# Replacements in a minibinder against a Megalocytivirus E3 ligase

The target is a RING-finger-containing E3 ubiquitin ligase from Megalocytivirus.

Target sequence: MECSICLTLISQSDDKRYGLVNTCNHPFCYICLCTWARSCGSLTGGERTCPVCRVPFNIVVPSTRWPKTVLDKRRIIHNYRAWCGKKQCRFDPLCYNEYCVYRHTYNIVW

Starting minibinder: QRHFKNGGLSKNVLRYHGFFIQEFLEEVYDRGGSLSESEIFRILDRYAEMFIDHLRRNEEGVDFNKVRLAIEQFREFLRILLQ

Computed backbone of the complex, before any changes:
Amino acid sequence: MECSICLTLISQSDDKRYGLVNTCNHPFCYICLCTWARSCGSLTGGERTCPVCRVPFNIVVPSTRWPKTVLDKRRIIHNYRAWCGKKQCRFDPLCYNEYCVYRHTYNIVW
Amino acid sequence: QRHFKNGGLSKNVLRYHGFFIQEFLEEVYDRGGSLSESEIFRILDRYAEMFIDHLRRNEEGVDFNKVRLAIEQFREFLRILLQ
Repeated sequence: MECSICLTLISQSDDKRYGLVNTCNHPFCYICLCTWARSCGSLTGGERTCPVCRVPFNIVVPSTRWPKTVLDKRRIIHNYRAWCGKKQCRFDPLCYNEYCVYRHTYNIVW
Repeated sequence: QRHFKNGGLSKNVLRYHGFFIQEFLEEVYDRGGSLSESEIFRILDRYAEMFIDHLRRNEEGVDFNKVRLAIEQFREFLRILLQ
């Protein structure tokens, strides 16, 4: 399966991980998708959207395999969110990243 | 994720603010103990200027008084934490 950003076979890439978004099913290398998501902050009004279909997403999940079904994908994403939520954000309480997956002690309400 | 409320700023403006704060934090944490407090605030001021310039070029109808207030609120929060 080829990455839609770099056009290489993901299984033959240096990292060998797929990048999963929560909304669409376009295939990406994890590193390519992370790089794209970071660049969205400076290029597209800060909203993270798929570079192929422009559907918004709010998480990038690494996986060594491509999910076979919608339910399989949901399970992979859910487990990743649960795993990240056990880890304290290194920028807490200063984190203003709306896409941060880590645990925060403070909720800032303005 | 954490929820941010700002009655005077749009979702896009808040998202850009968060992006520039993230970039600031990454630079300061990457450089770590080599930075004095005055250097940290000079870096913050640079990112705040970048954030304002970005809004001027890319967003319409921005209330810059409220943007400056949001910037100052973060600056004050950081100052308290560095004491």

All structures and outcomes here come from computation, and none has been measured by experiment.

## Q to N at 22, F to Y at 74

If you change Q to N at position 22 and F to Y at position 74, predicted binding drops sharply. In the starting binder, Q22 on helix 1 lies against target F91 and N97, while F74 on helix 3 meets target L94 and Y96. The candidate cannot be placed reliably. A shorter amide may lose reach, or a hydroxyl may suit the hydrophobic contact poorly. The starting design remains the current lead.

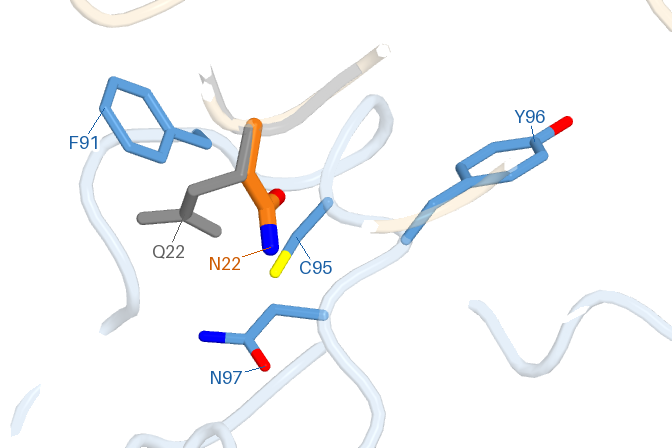
Q to N at position 22, overlaid on the earlier pose, with the old side chain gray, the new one orange and target F91, Y96 and N97 blue. Each close-up shows one of several predicted models, with close polar atoms joined by dashes; a bond that most other predictions lack is treated as absent in the text.

## R to H at 15, E to A at 26

Predicted binding with R to H at position 15 and E to A at position 26 worsens greatly. Both original helix 1 residues form salt bridges, R15 with target E98 and E26 with target R38. No dependable complex emerges, but a short, mostly neutral histidine and an uncharged alanine would be unlikely to preserve those pairings.

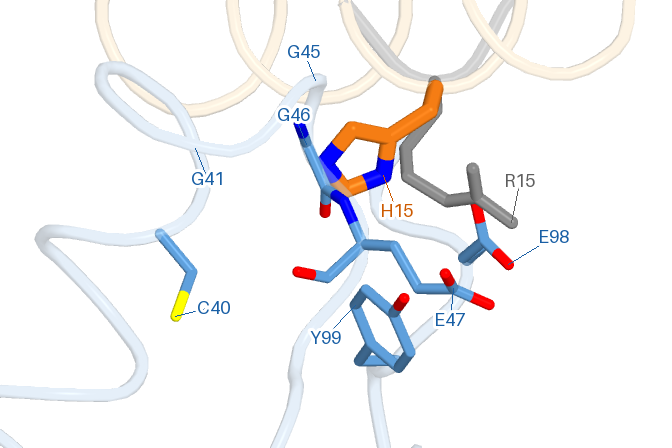
R to H at position 15, overlaid on the earlier pose near target G46, E47 and E98.

## N to I at 6, H to I at 17, G to V at 18, Y to W at 29

For the candidate with these four replacements, modelled binding deteriorates badly. In the current lead, loop residue N6 grazes target W110, H17 and G18 on helix 1 graze target Y96, and Y29 rests on target F91. Added bulk at position 18 or 29 could crowd the helix off the target, though the placement is too uncertain to tell.

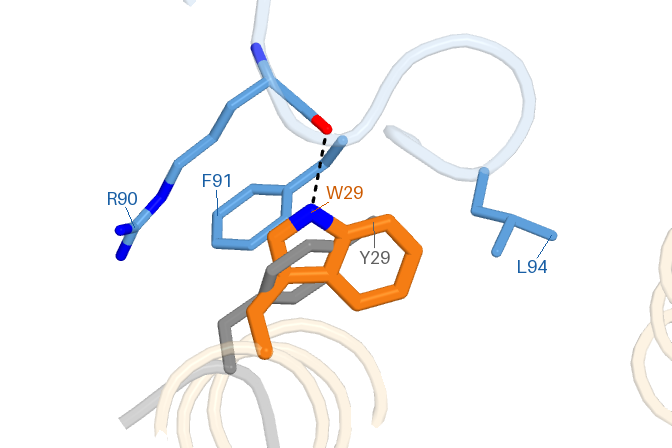
Y to W at position 29, beside target R90, F91 and L94.

## F to H at 4, L to V at 81

With F to H at position 4 and L to V at position 81, the interaction is predicted to be strongly disfavoured. F4 in the binder's opening loop lies against target Y96 and I108, and L81 on helix 3 covers target P93 and L94. One replacement adds polarity and the other shortens a side chain, so either could weaken hydrophobic packing. There is no trustworthy pose to distinguish them.

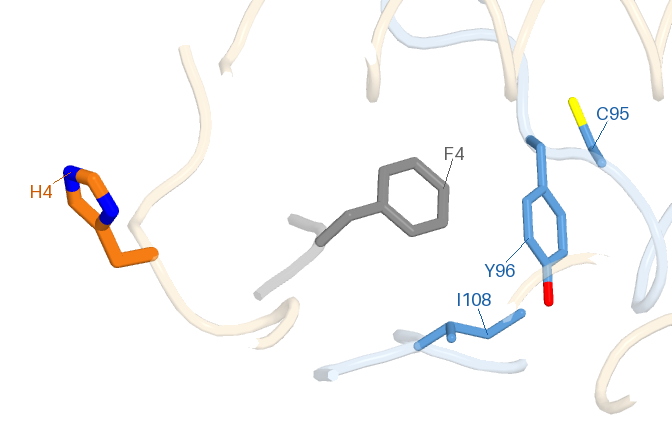
F to H at position 4, overlaid on the earlier pose near target C95, Y96 and I108.

## R to L at 2, Y to I at 16, F to N at 77, L to V at 81

With these four replacements, the binder is predicted to be tighter than the current lead, and all four carry forward. In the binder's loop, R2 had hydrogen-bonded to the backbone of target C95 and touched target H104. L2 instead meets target P93 and Y106, whose rings suit a nonpolar partner. On helix 1, I16 stays against target G45 without the tyrosine's hydrogen bond. On helix 3, N77 only skims the target, while V81 retains target P93 and L94.

The pose also shifts, and binder R15 trades its salt bridge with target E98 for a hydrogen bond to the backbone of target G45. No single replacement can take the credit, but valine's acceptance here casts suspicion on H4 in the preceding candidate.

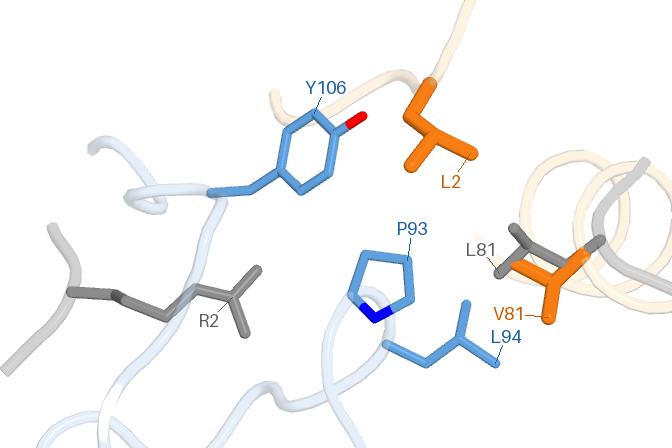
R to L at position 2 and L to V at position 81 near target P93, L94 and Y106, with the old binder overlaid on the new pose.

## E to D at 26, F to H at 74

For E to D at position 26 and F to H at position 74, the predicted outcome is a large loss of affinity. The candidate finds no convincing pose. Aspartate may fall short of target F91, which binder E26 reaches, and histidine offers target L94 and Y96 a smaller, more polar ring than phenylalanine does.

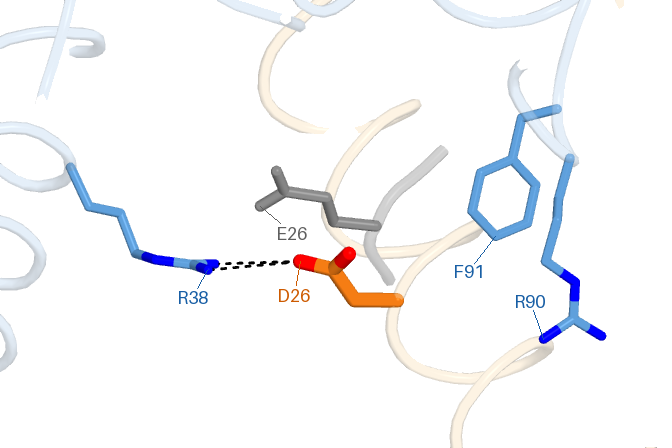
E to D at position 26, with target R38, R90 and F91.

## L to E at 14, R to K at 15

If you change L to E at position 14 and R to K at position 15, computed binding falls steeply. L14 on helix 1 lies against target W110, whereas glutamate finds no lasting partner. K15 keeps the positive charge but only brushes target G45 and E98, losing arginine's backbone hydrogen bond to G45 and its contact with target E47. Either loss could matter.

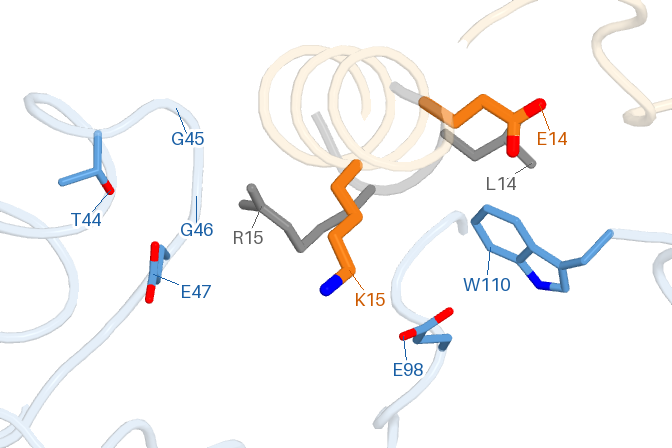
L to E at position 14 and R to K at position 15, among target G45, E47, E98 and W110.

## F to D at 4, F to Y at 19, F to G at 74, N to M at 77

Predicted binding with these four replacements worsens severely. Binder D4 loses phenylalanine's contacts with target Y96, Y106 and I108, and G74 hardly reaches target L94 and Y96. In a shifted pose, Y19 on helix 1 meets target L43 in place of G41, S42, G45 and G46, while M77 gains packing against target P93, L94 and Y106. Those contacts apparently cannot make up for removing two aromatic rings.

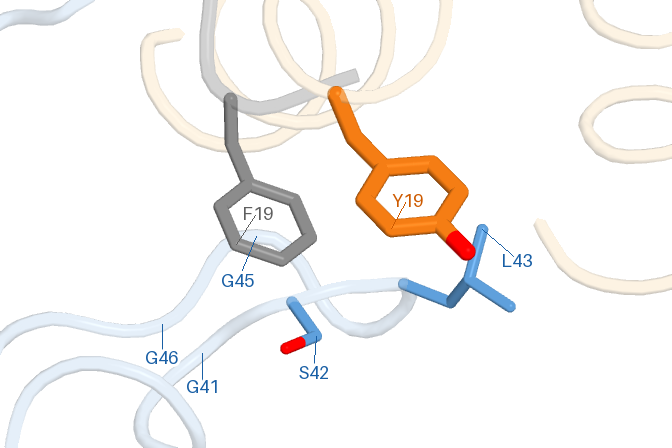
F to Y at position 19, beside target G41, S42, L43, G45 and G46.

## F to D at 19, Q to N at 22

For the candidate with F to D at position 19 and Q to N at position 22, binding is expected to deteriorate greatly. Binder F19 covers the target's glycine-rich loop around S42, and Q22 touches target F91. The new arrangement is uncertain, but aspartate would remove a broad packing surface and might place a charge near backbone carbonyls. Asparagine again shortens the reach of position 22.

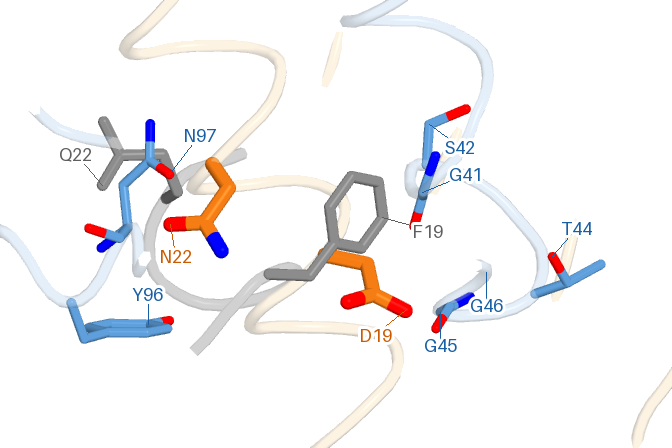
F to D at position 19 and Q to N at position 22, with target S42, G45, Y96 and N97.

## E to P at 23, E to M at 26, N to R at 77, L to M at 78

Under these four replacements, the modelled interaction is heavily disfavoured. Binder E26 rests on target F91, but E23 has no persistent contact, and N77 and L78 only skim the region around target L94. With no reliable pose, the contacts explain little. Proline within helix 1 is a plausible cause, since it interrupts helical hydrogen bonding.

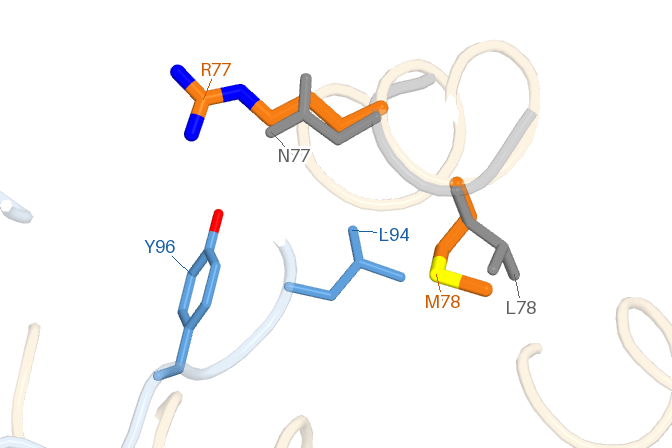
N to R at position 77 and L to M at position 78, overlaid on the earlier pose near target L94 and Y96.

## H to M at 3, F to L at 74

With H to M at position 3 and F to L at position 74, the binder is predicted to be looser than the current lead. Its loop loses a faint contact between H3 and target Y96. Binder L74 keeps target Y96 but gives up L94, suggesting that hydrophobicity alone does not replace a ring spanning both. A new hydrogen bond from binder N77 to target Y96 does not rescue the candidate.

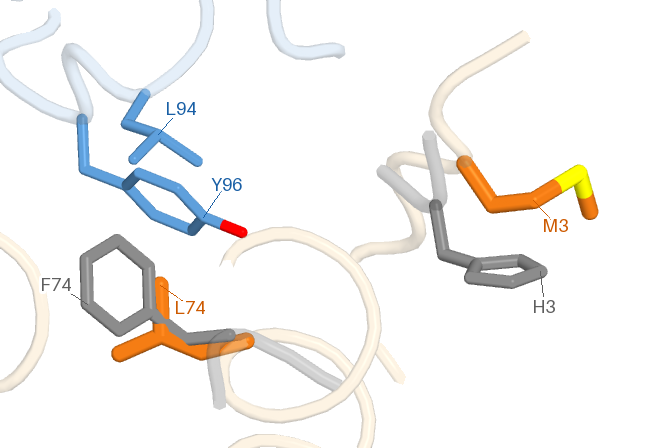
H to M at position 3 and F to L at position 74, with target L94 and Y96.

## I to T at 16, V to R at 81

For I to T at position 16 and V to R at position 81, the prediction is essentially no change in affinity. Binder T16 has less contact with target G45 than isoleucine does. R81 still lies against target P93 and L94, presumably using its aliphatic stem while leaving the charge exposed. Both positions seem tolerant, but neither replacement is kept.

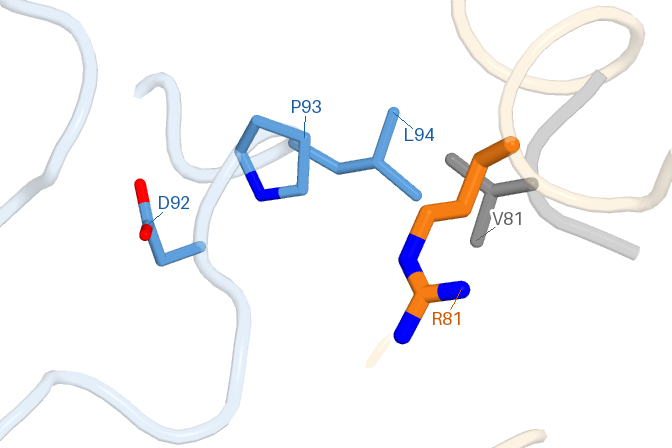
V to R at position 81, beside target D92, P93 and L94.

## R to H at 15, F to L at 74

If you change R to H at position 15 and F to L at position 74, predicted binding goes down a long way. No credible pose remains. Leucine at 74 accompanied a milder loss earlier, so histidine probably adds damage, perhaps by missing binder R15's contacts with target G45 and E47.

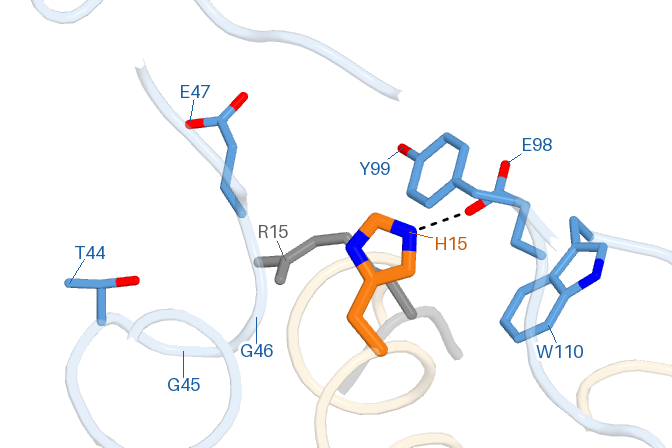
R to H at position 15, among target G45, E47, E98 and W110.

## E to W at 23, Y to M at 29

Computed binding with E to W at position 23 and Y to M at position 29 worsens sharply. Binder Y29 lies against target F91 and hydrogen-bonds to the backbone of target R90, and methionine has neither its ring nor its hydroxyl. Tryptophan adds bulk where binder E23 has no stable partner. The complex is too poorly defined to separate these effects.

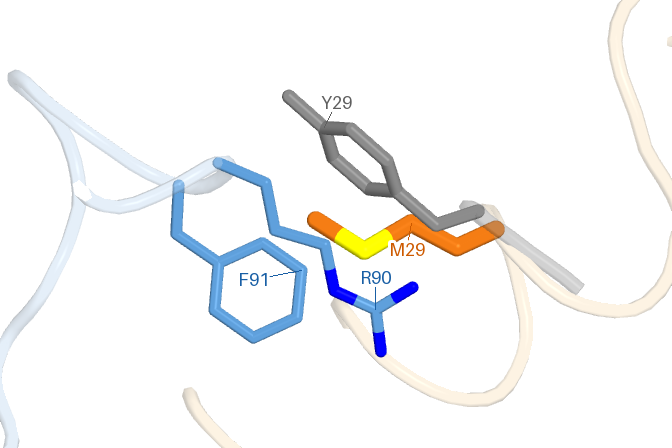
Y to M at position 29, overlaid on the earlier pose near target R90 and F91.

## F to V at 4, N to L at 6

For the candidate with F to V at position 4 and N to L at position 6, predicted binding stays about the same. Binder V4 keeps target Y96, loses Y106 and I108, and forms a main-chain hydrogen bond with target V109. L6 settles against target W110, which asparagine only brushes. Gains and losses along the loop may cancel, and the current lead stays.

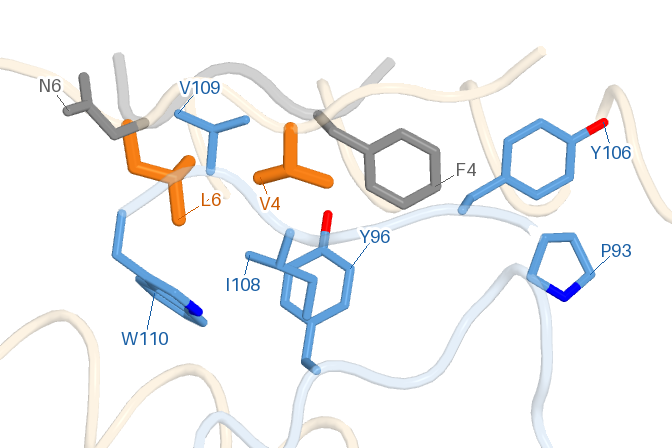
F to V at position 4 and N to L at position 6, with target Y96, Y106, I108, V109 and W110.

## N to R at 12, Q to H at 22

With N to R at position 12 and Q to H at position 22, the interaction is predicted to be favoured, and this candidate becomes the current lead. N12 on helix 1 has no lasting contact, whereas the longer arginine hydrogen-bonds to the backbone of target T44 and rests on G45. Binder R15 regains its salt bridge with target E98, although F19 loses its contacts with the target's glycines. H22 simply retains target F91, so R12 is the likelier contributor, though it is not tested alone.

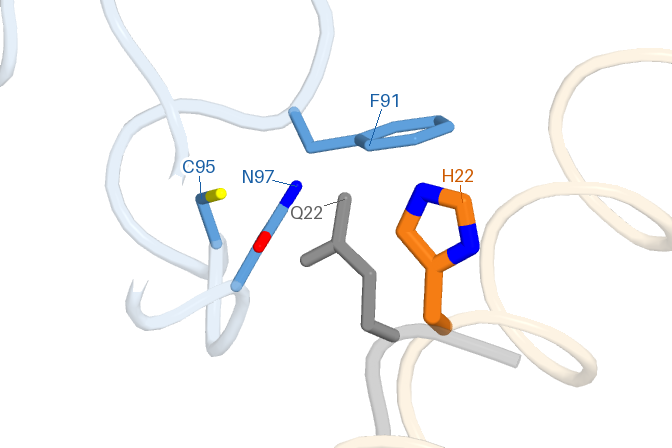
Q to H at position 22, beside target F91, C95 and N97.

## F to Y at 19, H to Q at 22

With F to Y at position 19 and H to Q at position 22, the binder is expected to be tighter than the current lead, and both replacements carry forward. Y19 keeps phenylalanine's contacts with target S42 and L43. The restored Q22 exchanges histidine's contact with target F91 for packing and backbone hydrogen bonds at target Y96 and N97. Binder F4 also gains a main-chain hydrogen bond with target V109.

A flexible amide suits exposed backbone, but glutamine lacks these bonds in the earlier leads. Its benefit may therefore depend on the surrounding replacements.

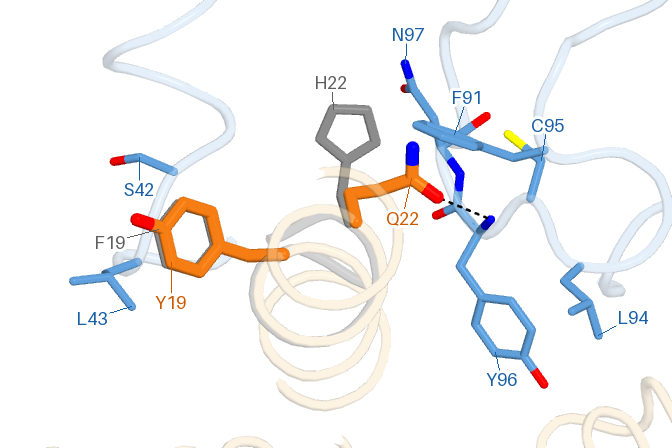
F to Y at position 19 and H to Q at position 22, with target S42, L43, F91, Y96 and N97.

## L to R at 14, F to Y at 74

For L to R at position 14 and F to Y at position 74, the predicted outcome is a major loss of affinity. The local contacts do not explain it: binder R14 still meets target W110, and Y74 keeps target L94 and Y96 while adding a hydrogen bond to the L94 backbone. Burying polar groups may be costly. Elsewhere, binder F4 loses its bond to target V109, and K11 leaves target W110.

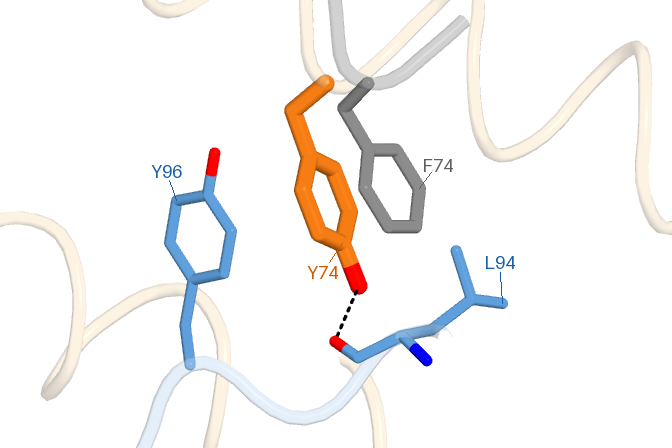
F to Y at position 74, beside target L94 and Y96.

## R to L at 15, I to W at 21

If you change R to L at position 15 and I to W at position 21, modelled binding drops steeply. Binder L15 touches target E47 and E98 but cannot form arginine's salt bridge with E98, leaving a nonpolar group beside two acids. W21 on helix 1 meets target Y96 just as isoleucine does, and binder F4 again loses its bond to target V109. Both the missing charge and the added bulk may contribute.

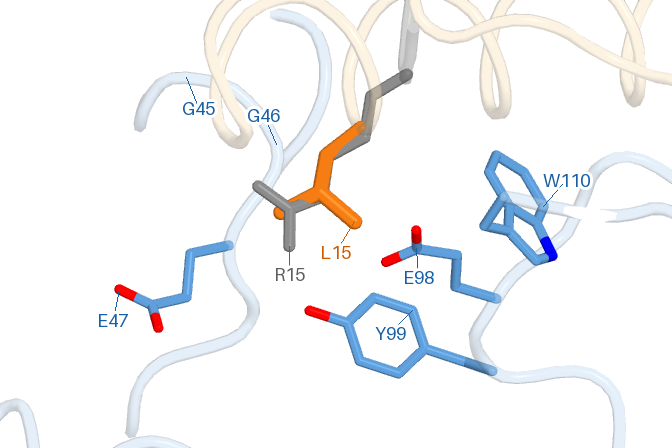
R to L at position 15, among target G46, E47, E98 and Y99.

## The resulting design

The best design overall is the candidate that introduces Y19 and restores Q22, and its predicted binding is far better than the starting binder's. It carries R to L at position 2, N to R at position 12, Y to I at position 16, F to Y at position 19, F to N at position 77 and L to V at position 81.

Final sequence: QLHFKNGGLSKRVLRIHGYFIQEFLEEVYDRGGSLSESEIFRILDRYAEMFIDHLRRNEEGVDFNKVRLAIEQFRENLRIVLQ

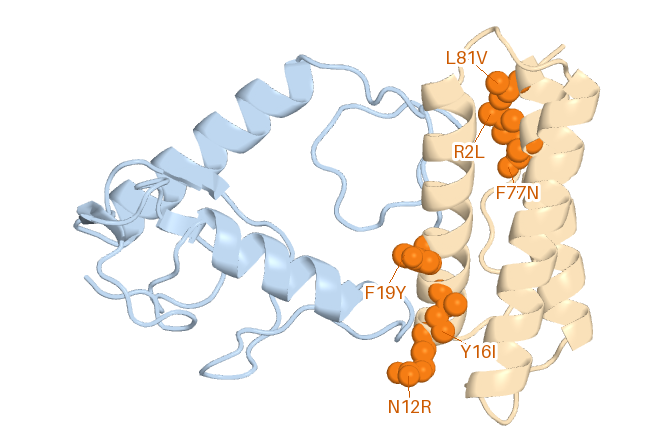
The whole final complex, with the target pale blue, the binder pale orange and side chains that differ from the start as orange spheres.

## What this target wants from a binder

The predictions favour a helix 1 that bridges two target loops. Toward the glycine-rich loop, they favour arginine at binder position 12 to reach the backbone, an aromatic ring at 19 against target S42 and L43, and arginine at 15, which also pairs with target E98. Toward the other loop, they favour glutamine at 22 for the backbone of target Y96 and N97, with binder L25, E26 and Y29 around target F91.

Nonpolar packing completes the modelled interface: binder F74 across target L94 and Y96, L14 against target W110, and hydrophobic residues at loop positions 2 and 4. Binder positions 16 and 81 appear more permissive, and 77 need not be aromatic.

Because the replacements come in groups, advice on any one position is an inference. With that caution, the predictions argue against replacing binder R15 or F74, putting a charge at 14 or 19, making 4 polar, shortening 22 to asparagine, giving up Y29 or placing proline within helix 1.